# Substitutions in a minibinder against a pyridoxamine 5'-phosphate oxidase domain protein

A methionine on a loop of the target, a pyridoxamine 5'-phosphate oxidase N-terminal domain-containing protein, lay against the second helix of a 71-residue minibinder. Around it were a strand, a helix bearing leucines and several basic side chains. Every structure and every effect on binding described here was computed, not measured.

Target sequence: MAWWSDLVESEPEFAARVRARFQVRKHGTMATLRRDGSPRISGTEVDFAADGQLRLGSMAGALKALDLRRDPRVALHCPTEDTPEDDPGSWAGDAKIAGVAHEEPPAEDGSHRFRVELTEVVLTRVGDPPDHLVIESWHPGRGLHRRERR

Starting binder: MSESLREEIQELEKKHYKEFRKYLKKELKKYRKAKKNGEDTGYSEAGLIAFIYDQFEDQFEGRVEQLEEKQ

The two are predicted to dock like this:
């Protein structure tokens, strides 16, 4: 079982890059599973909490929270960032997190709270020189693997 | 769907979107004040509106699902 703090401890620079992609804007994207197993996409704020954990919240009774209670598998994509037209090679990359949502006691306003157990974290970025992509993936127990794509 | 359930969903919808309009008005006021003060909020006004709408739509649908499960 791996939490955000475990990733930070083992791969601090990778974790920092992933976090930076998720914090470029306030709102990212999450995927959950509907009752019939089909996917749901919704907006979310991904919270890199002060205690070093990664959390998600939702309004009380929201469908995405009900989805996670039924099947806790979740995926997150970082916010979309506009690439400058005059410097396409300056793309900062994107990040994705897959995990399992563990429900915690609700906030005082009744909103749902979940702590995310990590199953996969992927960072895609432009290499140096910027003629290829670098894909870094991290899995509990396997650690960080690096691939390049031309 | 029963007539009784349809009426319950309609009543829920009225209450829910009254809450939404009140919440949105308050959040837009806060956003505009922050913008006037030169603060970087991390989103545009349109982005904030879309996000709040998405959250309330998701909540409404969840509330309807819970109501349907009581039948």
């Amino acid at each position: 079982m791996a939490w955000w703090s475990d990733l930070v401890e083992s791969e601090p620079e990778f974790a920092a890059r992933v976090r930076a992609r998720f914090q470029v804007r306030k709102h990212g994207t999450m995927a959950t599973l509907r009752r019939d197993g089909s996917p749901r996409i919704s907006g979310t704020e991904v919270d890199f909490a002060a205690d070093g954990q990664l959390r998600l919240g939702s309004m009380a009774g929201a469908l995405k929270a009900l989805d996670l209670r039924r099947d806790p598998r979740v995926a997150l994509h970082c916010p979309t960032e506009d690439t400058p037209e005059d410097d396409p090679g300056s793309w900062a990359g994107d990040a994705k997190i897959a995990g399992v949502a563990h429900e915690e006691p609700p906030a005082e306003d009744g909103s749902h709270r979940f702590r995310v157990e990590l199953t996969e974290v992927v960072l895609t970025r432009v290499g140096d020189p910027p003629d290829h992509l670098v894909i870094e993936s991290w899995h509990p127990g396997r650690g960080l693997h690096r691939r390049e794509r031309r | 769907m029963s007539e009784s359930l349809r009426e319950e969903i309609q009543e829920l919808e009225k209450k829910h979107y009254k809450e939404f309009r009140k919440y949105l008005k308050k959040e837009l006021k806060k956003y505009r004040k922050a913008k006037k003060n030169g603060e970087d909020t991390g989103y545009s006004e349109a982005g904030l509106i879309a996000f709040i709408y998405d959250q309330f739509e998701d909540q409404f649908e969840g509330r309807v699902e819970q109501l349907e499960e009581k039948q």

The binder's helix 2 ran from F51, beside target H27, past target M59 and L63 to E65 and E69, which paired with target R35. In a binder loop, G42 and Y43 met target K26. Each variant was built on the best design so far, the incumbent, and compared with it.

## F51Y

The F51Y variant was expected to bind about as well as the incumbent and was not kept. Tyrosine rested against target H27, G43 and T44 just as phenylalanine had, and its hydroxyl found no steady partner.

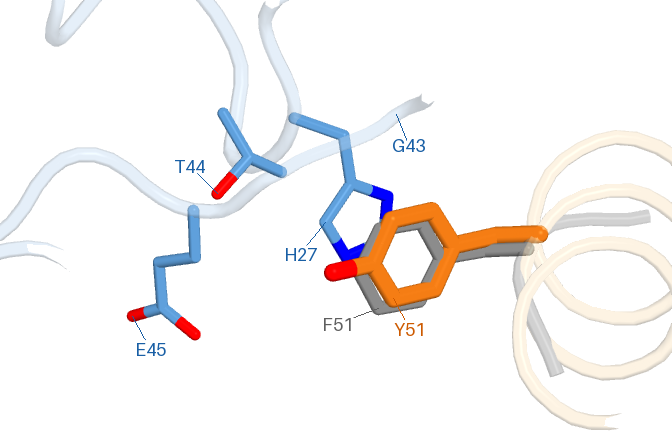
F51Y, with the old side chain in gray, the new one in orange and target H27, G43, T44 and E45 in blue. In every panel, a dashed line is a polar contact in that particular model; the text counts only contacts that most of the models share.

## E69K

The E69K variant's affinity was estimated to be close to the incumbent's, so E69 stayed. Lysine replaced a salt bridge to target R35 with a nearby like charge. Tolerance of this reversal suggested that the original pair, near the binder's end, contributed little.

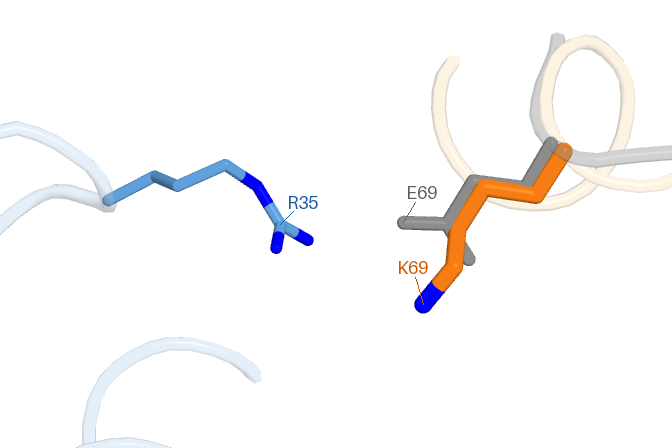
E69K beside target R35.

## E69Q

With E69Q in the sequence, predicted affinity was essentially unchanged, and the incumbent stood. Neutral glutamine only grazed target R35, again suggesting that this glutamate's salt bridge was dispensable.

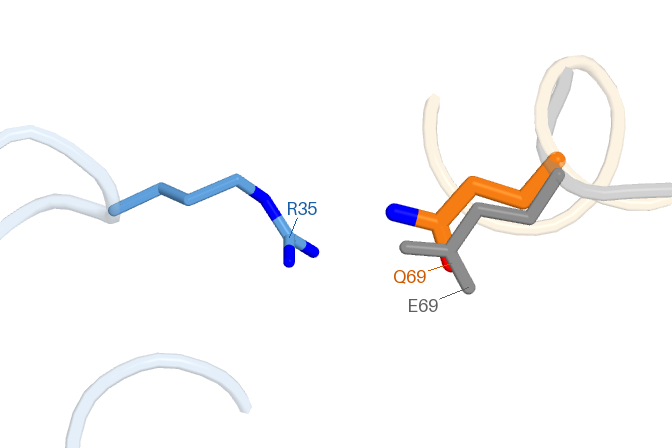
E69Q beside target R35.

## F51Q

F51Q made modelled binding weaker and was discarded. The variant could not be placed reliably on the target, so its contacts were unknown. A flexible, polar amide was probably a poor replacement for a flat ring lying on target H27, G43 and T44.

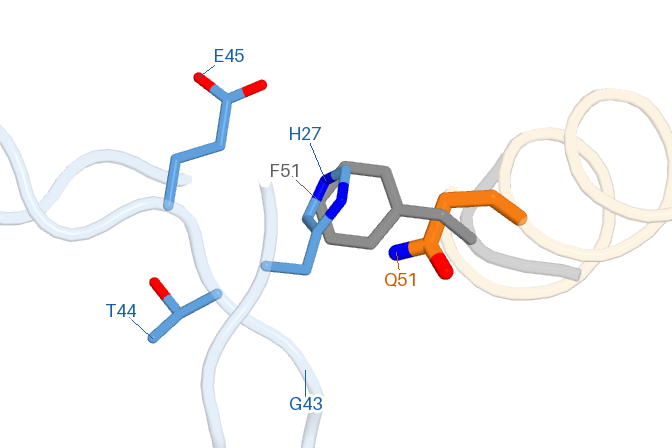
F51Q with target H27, G43, T44 and E45.

## G62F

The G62F variant was predicted to bind less tightly than the incumbent and was dropped. This glycine in helix 2 had brushed target G61, A62, L63 and L66. Phenylalanine gave no dependable bound structure, perhaps because the helix passed too close to the target to admit a ring.

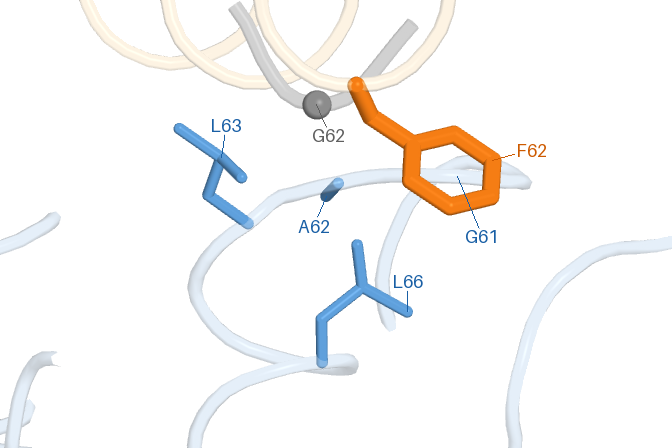
G62F with target G61, A62, L63 and L66.

## F51L

The F51L variant's affinity was estimated to be lower than the incumbent's, and F51 remained. Its binding geometry was uncertain. Since tyrosine had been tolerated while leucine and glutamine had not, the patch at target H27, G43 and T44 seemed to prefer an aromatic face to hydrophobicity alone.

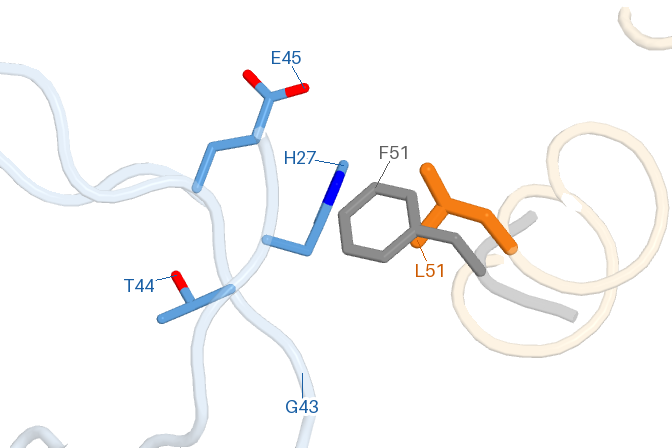
F51L with target H27, G43, T44 and E45.

## E65Q

Once E65Q was in the sequence, predicted affinity was higher, and this variant became the incumbent. Glutamine stayed against target L63 but gave up the salt bridge to target R35, while binder D58 shifted its packing from target A62 to K64. A neutral amide may have been easier than a carboxylate to shield from water beside a leucine.

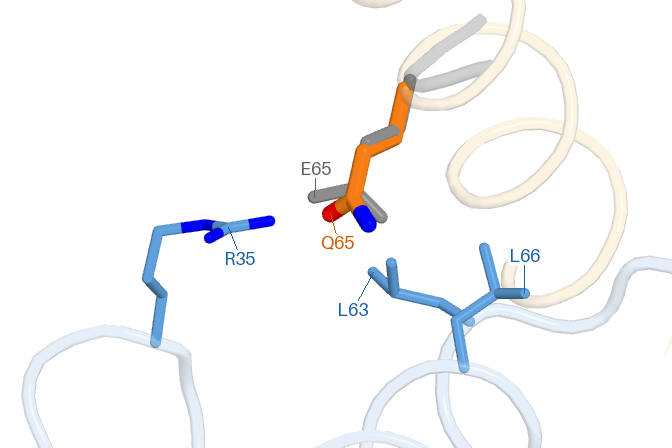
E65Q with target R35, L63 and L66.

## F51Y on the E65Q background

F51Y made no appreciable difference to computed binding and was again left out. Either ring covered target H27, G43 and T44, with no added interaction from the hydroxyl.

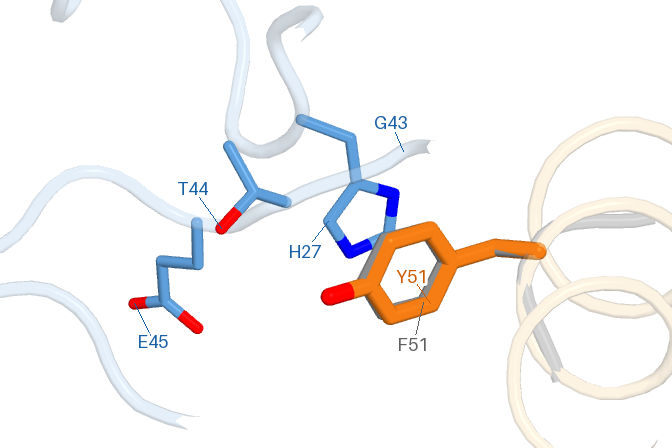
F51Y with target H27, G43, T44 and E45.

## G42F

The G42F variant was expected to bind less tightly than the incumbent and was set aside. The loop glycine had formed a backbone-to-backbone hydrogen bond with target K26, whereas the variant had no trustworthy placement. Glycine can adopt backbone angles that other residues resist, so phenylalanine may have distorted the loop or simply crowded it.

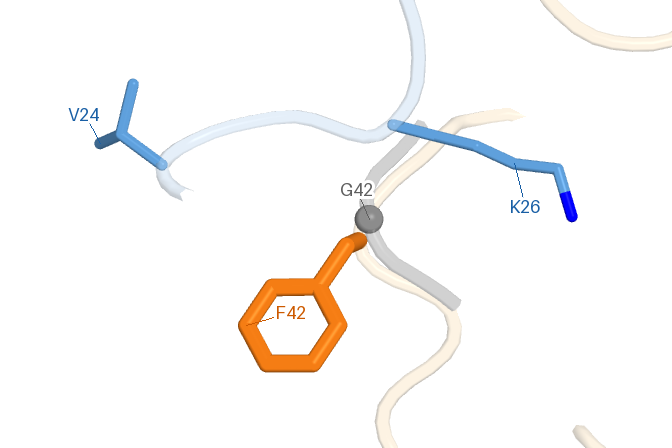
G42F with target V24 and K26.

## Q59I+Q65E

The Q59I+Q65E variant's affinity was estimated to be far below the incumbent's, and neither substitution was kept. Binder Q59 had lain against target M59 and hydrogen-bonded to the backbone of target A60, a bond that an isoleucine side chain cannot make. Q65E also undid the earlier gain beside target L63. No reliable complex emerged, and the loss could not be assigned to Q59I alone.

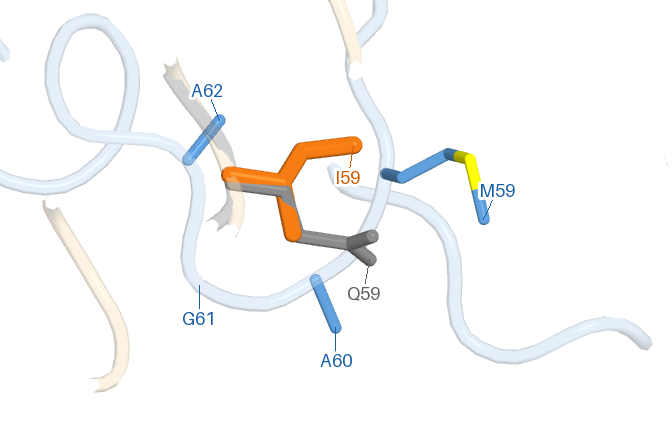
Q59I with target M59, A60, G61 and A62.

## E69D

With E69D in place, modelled affinity rose, and the substitution joined E65Q in the incumbent. Aspartate preserved the salt bridge to target R35, and binder Q65 now packed against that arginine too. Because removing or reversing the charge had earlier mattered little, the benefit plausibly came from the shorter side chain arranging this corner more snugly.

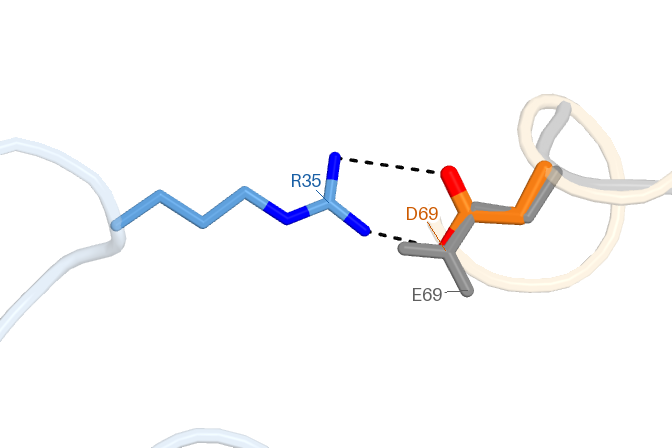
E69D beside target R35.

## E13K+F51Y

E13K+F51Y made predicted binding stronger, and both substitutions were carried forward. Binder Y51 retained the ring contacts with target H27, G43 and T44 and added a hydrogen bond to the backbone of target E45. Position 13, in binder helix 1, had no persistent target contact before or after. The new bond was a tempting explanation, but F51Y alone had been neutral on earlier backgrounds and E13K was never tested alone, so neither could take the credit.

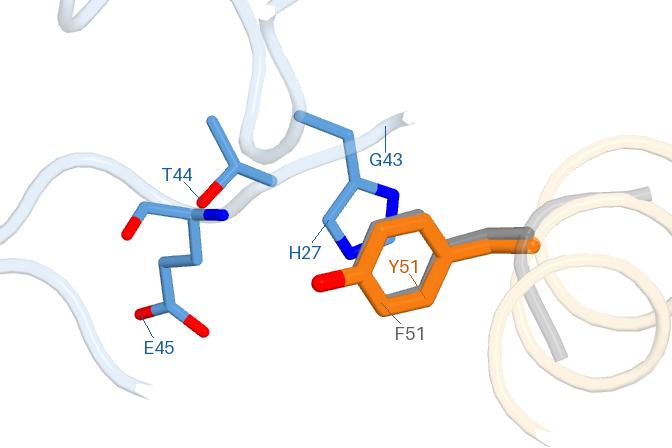
F51Y with target H27, G43, T44 and E45.

## Q55K

The Q55K variant was predicted to bind less tightly than the incumbent, so Q55 was retained. In helix 2, the glutamine had hydrogen-bonded to target K64 and the backbone of target G43. Lysine lost those bonds and leaned on target M59, and new contacts from binder Y43 and Y51 to target E45 did not compensate. An amide both donates and accepts hydrogen bonds, which probably suited this spot better than a positive charge near target K64.

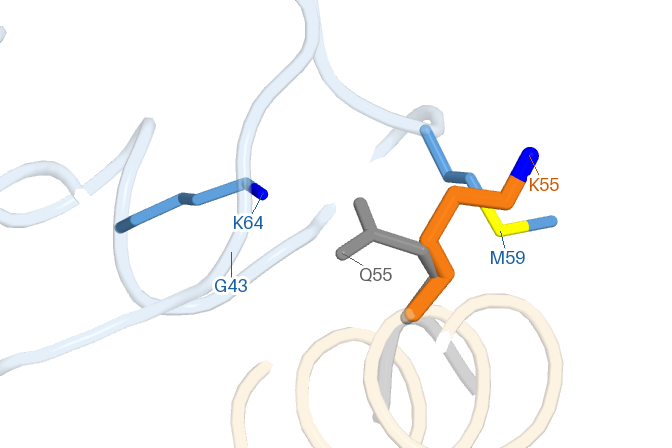
Q55K with target G43, M59 and K64.

## R63S

The R63S variant's estimated affinity fell below the incumbent's, and it was not adopted. This arginine in binder helix 2 had only skimmed target A60 and G61. Serine skimmed G61 alone, while binder D58 regained packing against target A62. These small contact changes did not explain the loss.

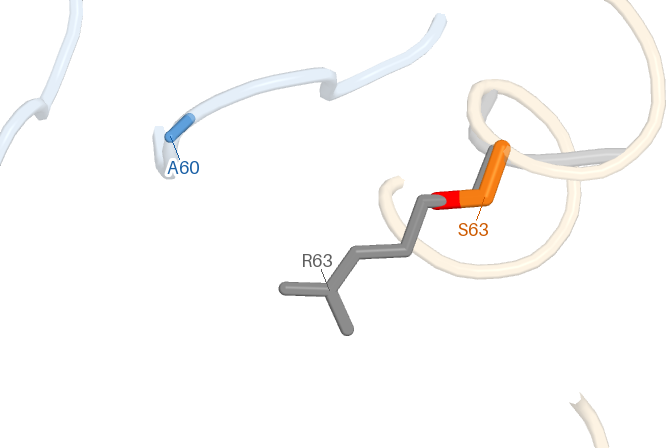
R63S beside target A60.

## Q65E

Once Q65E was introduced, computed affinity was lower, and Q65 stayed. Glutamate still packed against target R35 and L63 and even added salt bridges to target R35 and R70. The result agreed with the earlier E65Q comparison: the cost of partly burying a charge may have exceeded what the ion pairs returned.

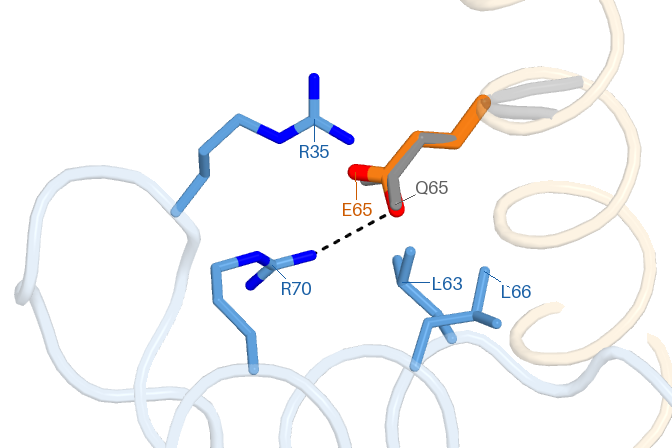
Q65E with target R35, L63, L66 and R70.

## Y51S+D58W

Y51S+D58W made predicted binding much weaker and was rejected. The variant had no convincing bound arrangement. Serine removed the ring that had covered target H27, G43 and T44. Tryptophan replaced an aspartate that had hydrogen-bonded to the backbone of target L63 and K64, at the start of a helix, where exposed amide groups commonly welcome a carboxylate. Either substitution could have been costly, and their effects were not separated.

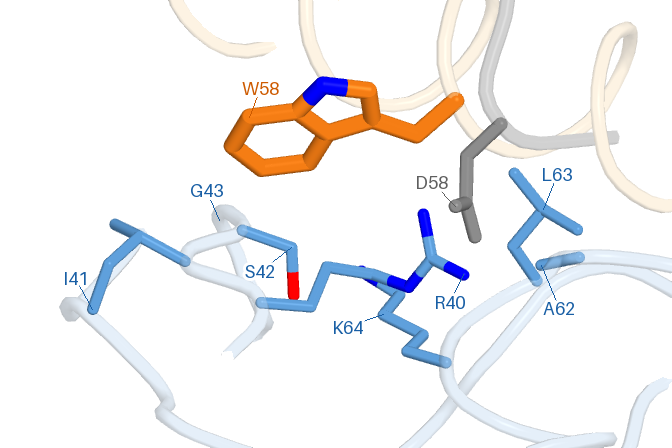
D58W with target residues including R40, G43, A62, L63 and K64.

## Y51F+Q59N

The Y51F+Q59N variant was expected to bind far less tightly than the incumbent and went no further. Phenylalanine lost the hydrogen bond to target E45 and packed against that residue in place of target G43. Asparagine kept glutamine's contacts with target M59 and A60. Elsewhere, binder Y43 gained a hydrogen bond to target E45, and binder D58 lost its packing against target K64. The shorter amide may have pulled the helix out of position, but the contacts neither explained so large a drop nor singled out one substitution.

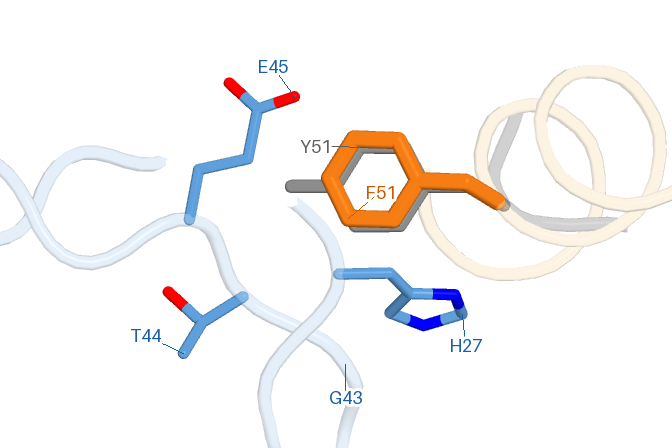
Y51F with target H27, G43, T44 and E45.

## Y43V

The Y43V variant's affinity was estimated to be higher than the incumbent's, and it took over. In the binder loop, valine held on to target K26 but no longer reached target H27, and binder D54 lost its hydrogen bond to the backbone of target G43. Lost contacts offered no explanation for a gain, though a compact side chain may have let the loop settle more easily.

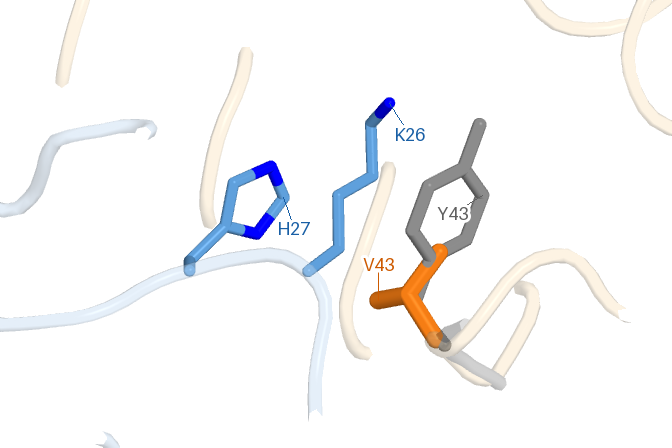
Y43V with target K26 and H27.

## The final design

The best design carried E13K+Y43V+F51Y+E65Q+E69D and was predicted to bind far more tightly than the starting binder.

Final binder: MSESLREEIQELKKKHYKEFRKYLKKELKKYRKAKKNGEDTGVSEAGLIAYIYDQFEDQFEGRVQQLEDKQ

Its interface was modelled with confidence. Binder Y23, from helix 1, joined Q55, F56 and Q59 around target M59, and binder Q66 rested on target L66. The hydrogen bond from binder Y51 to target E45 no longer appeared, another reason for caution about the hydroxyl's role.

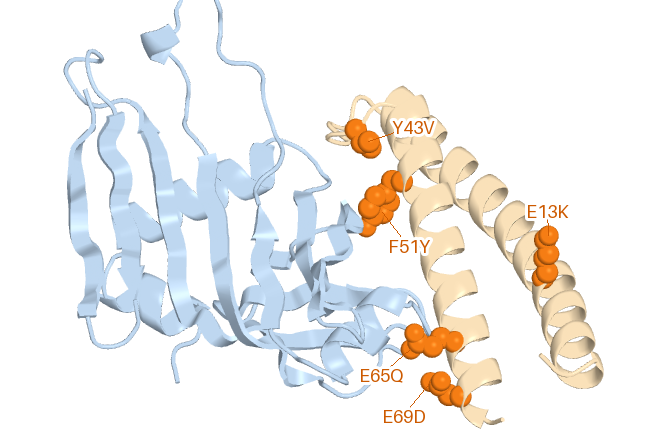
The final complex, with the target in pale blue, the binder in pale orange and side chains that differ from the start as orange spheres.

## What this target wants from a binder

The predictions favored an interface carried by helix 2, with an aromatic ring at binder position 51 over target H27, G43 and T44. The best design kept binder Q55 and Q59, which combined packing around target M59 with hydrogen bonds to the target backbone, and binder D58, which met the backbone of target L63 and K64. Evidence for D58 and Q59 was less direct, since they changed only in paired substitutions.

Near target L63 and R35, the predictions preferred neutral glutamine at binder position 65 and a short aspartate at 69. In the binder loop beside target K26, they favored glycine at 42 and valine at 43. Binder K13 and Y51 were associated with a gain only as a pair.

The binder changes to avoid, by these predictions, were phenylalanine in place of G42 or G62, leucine or glutamine at 51, lysine at 55, serine at 63 and glutamate at 65, even though that glutamate offered extra salt bridges.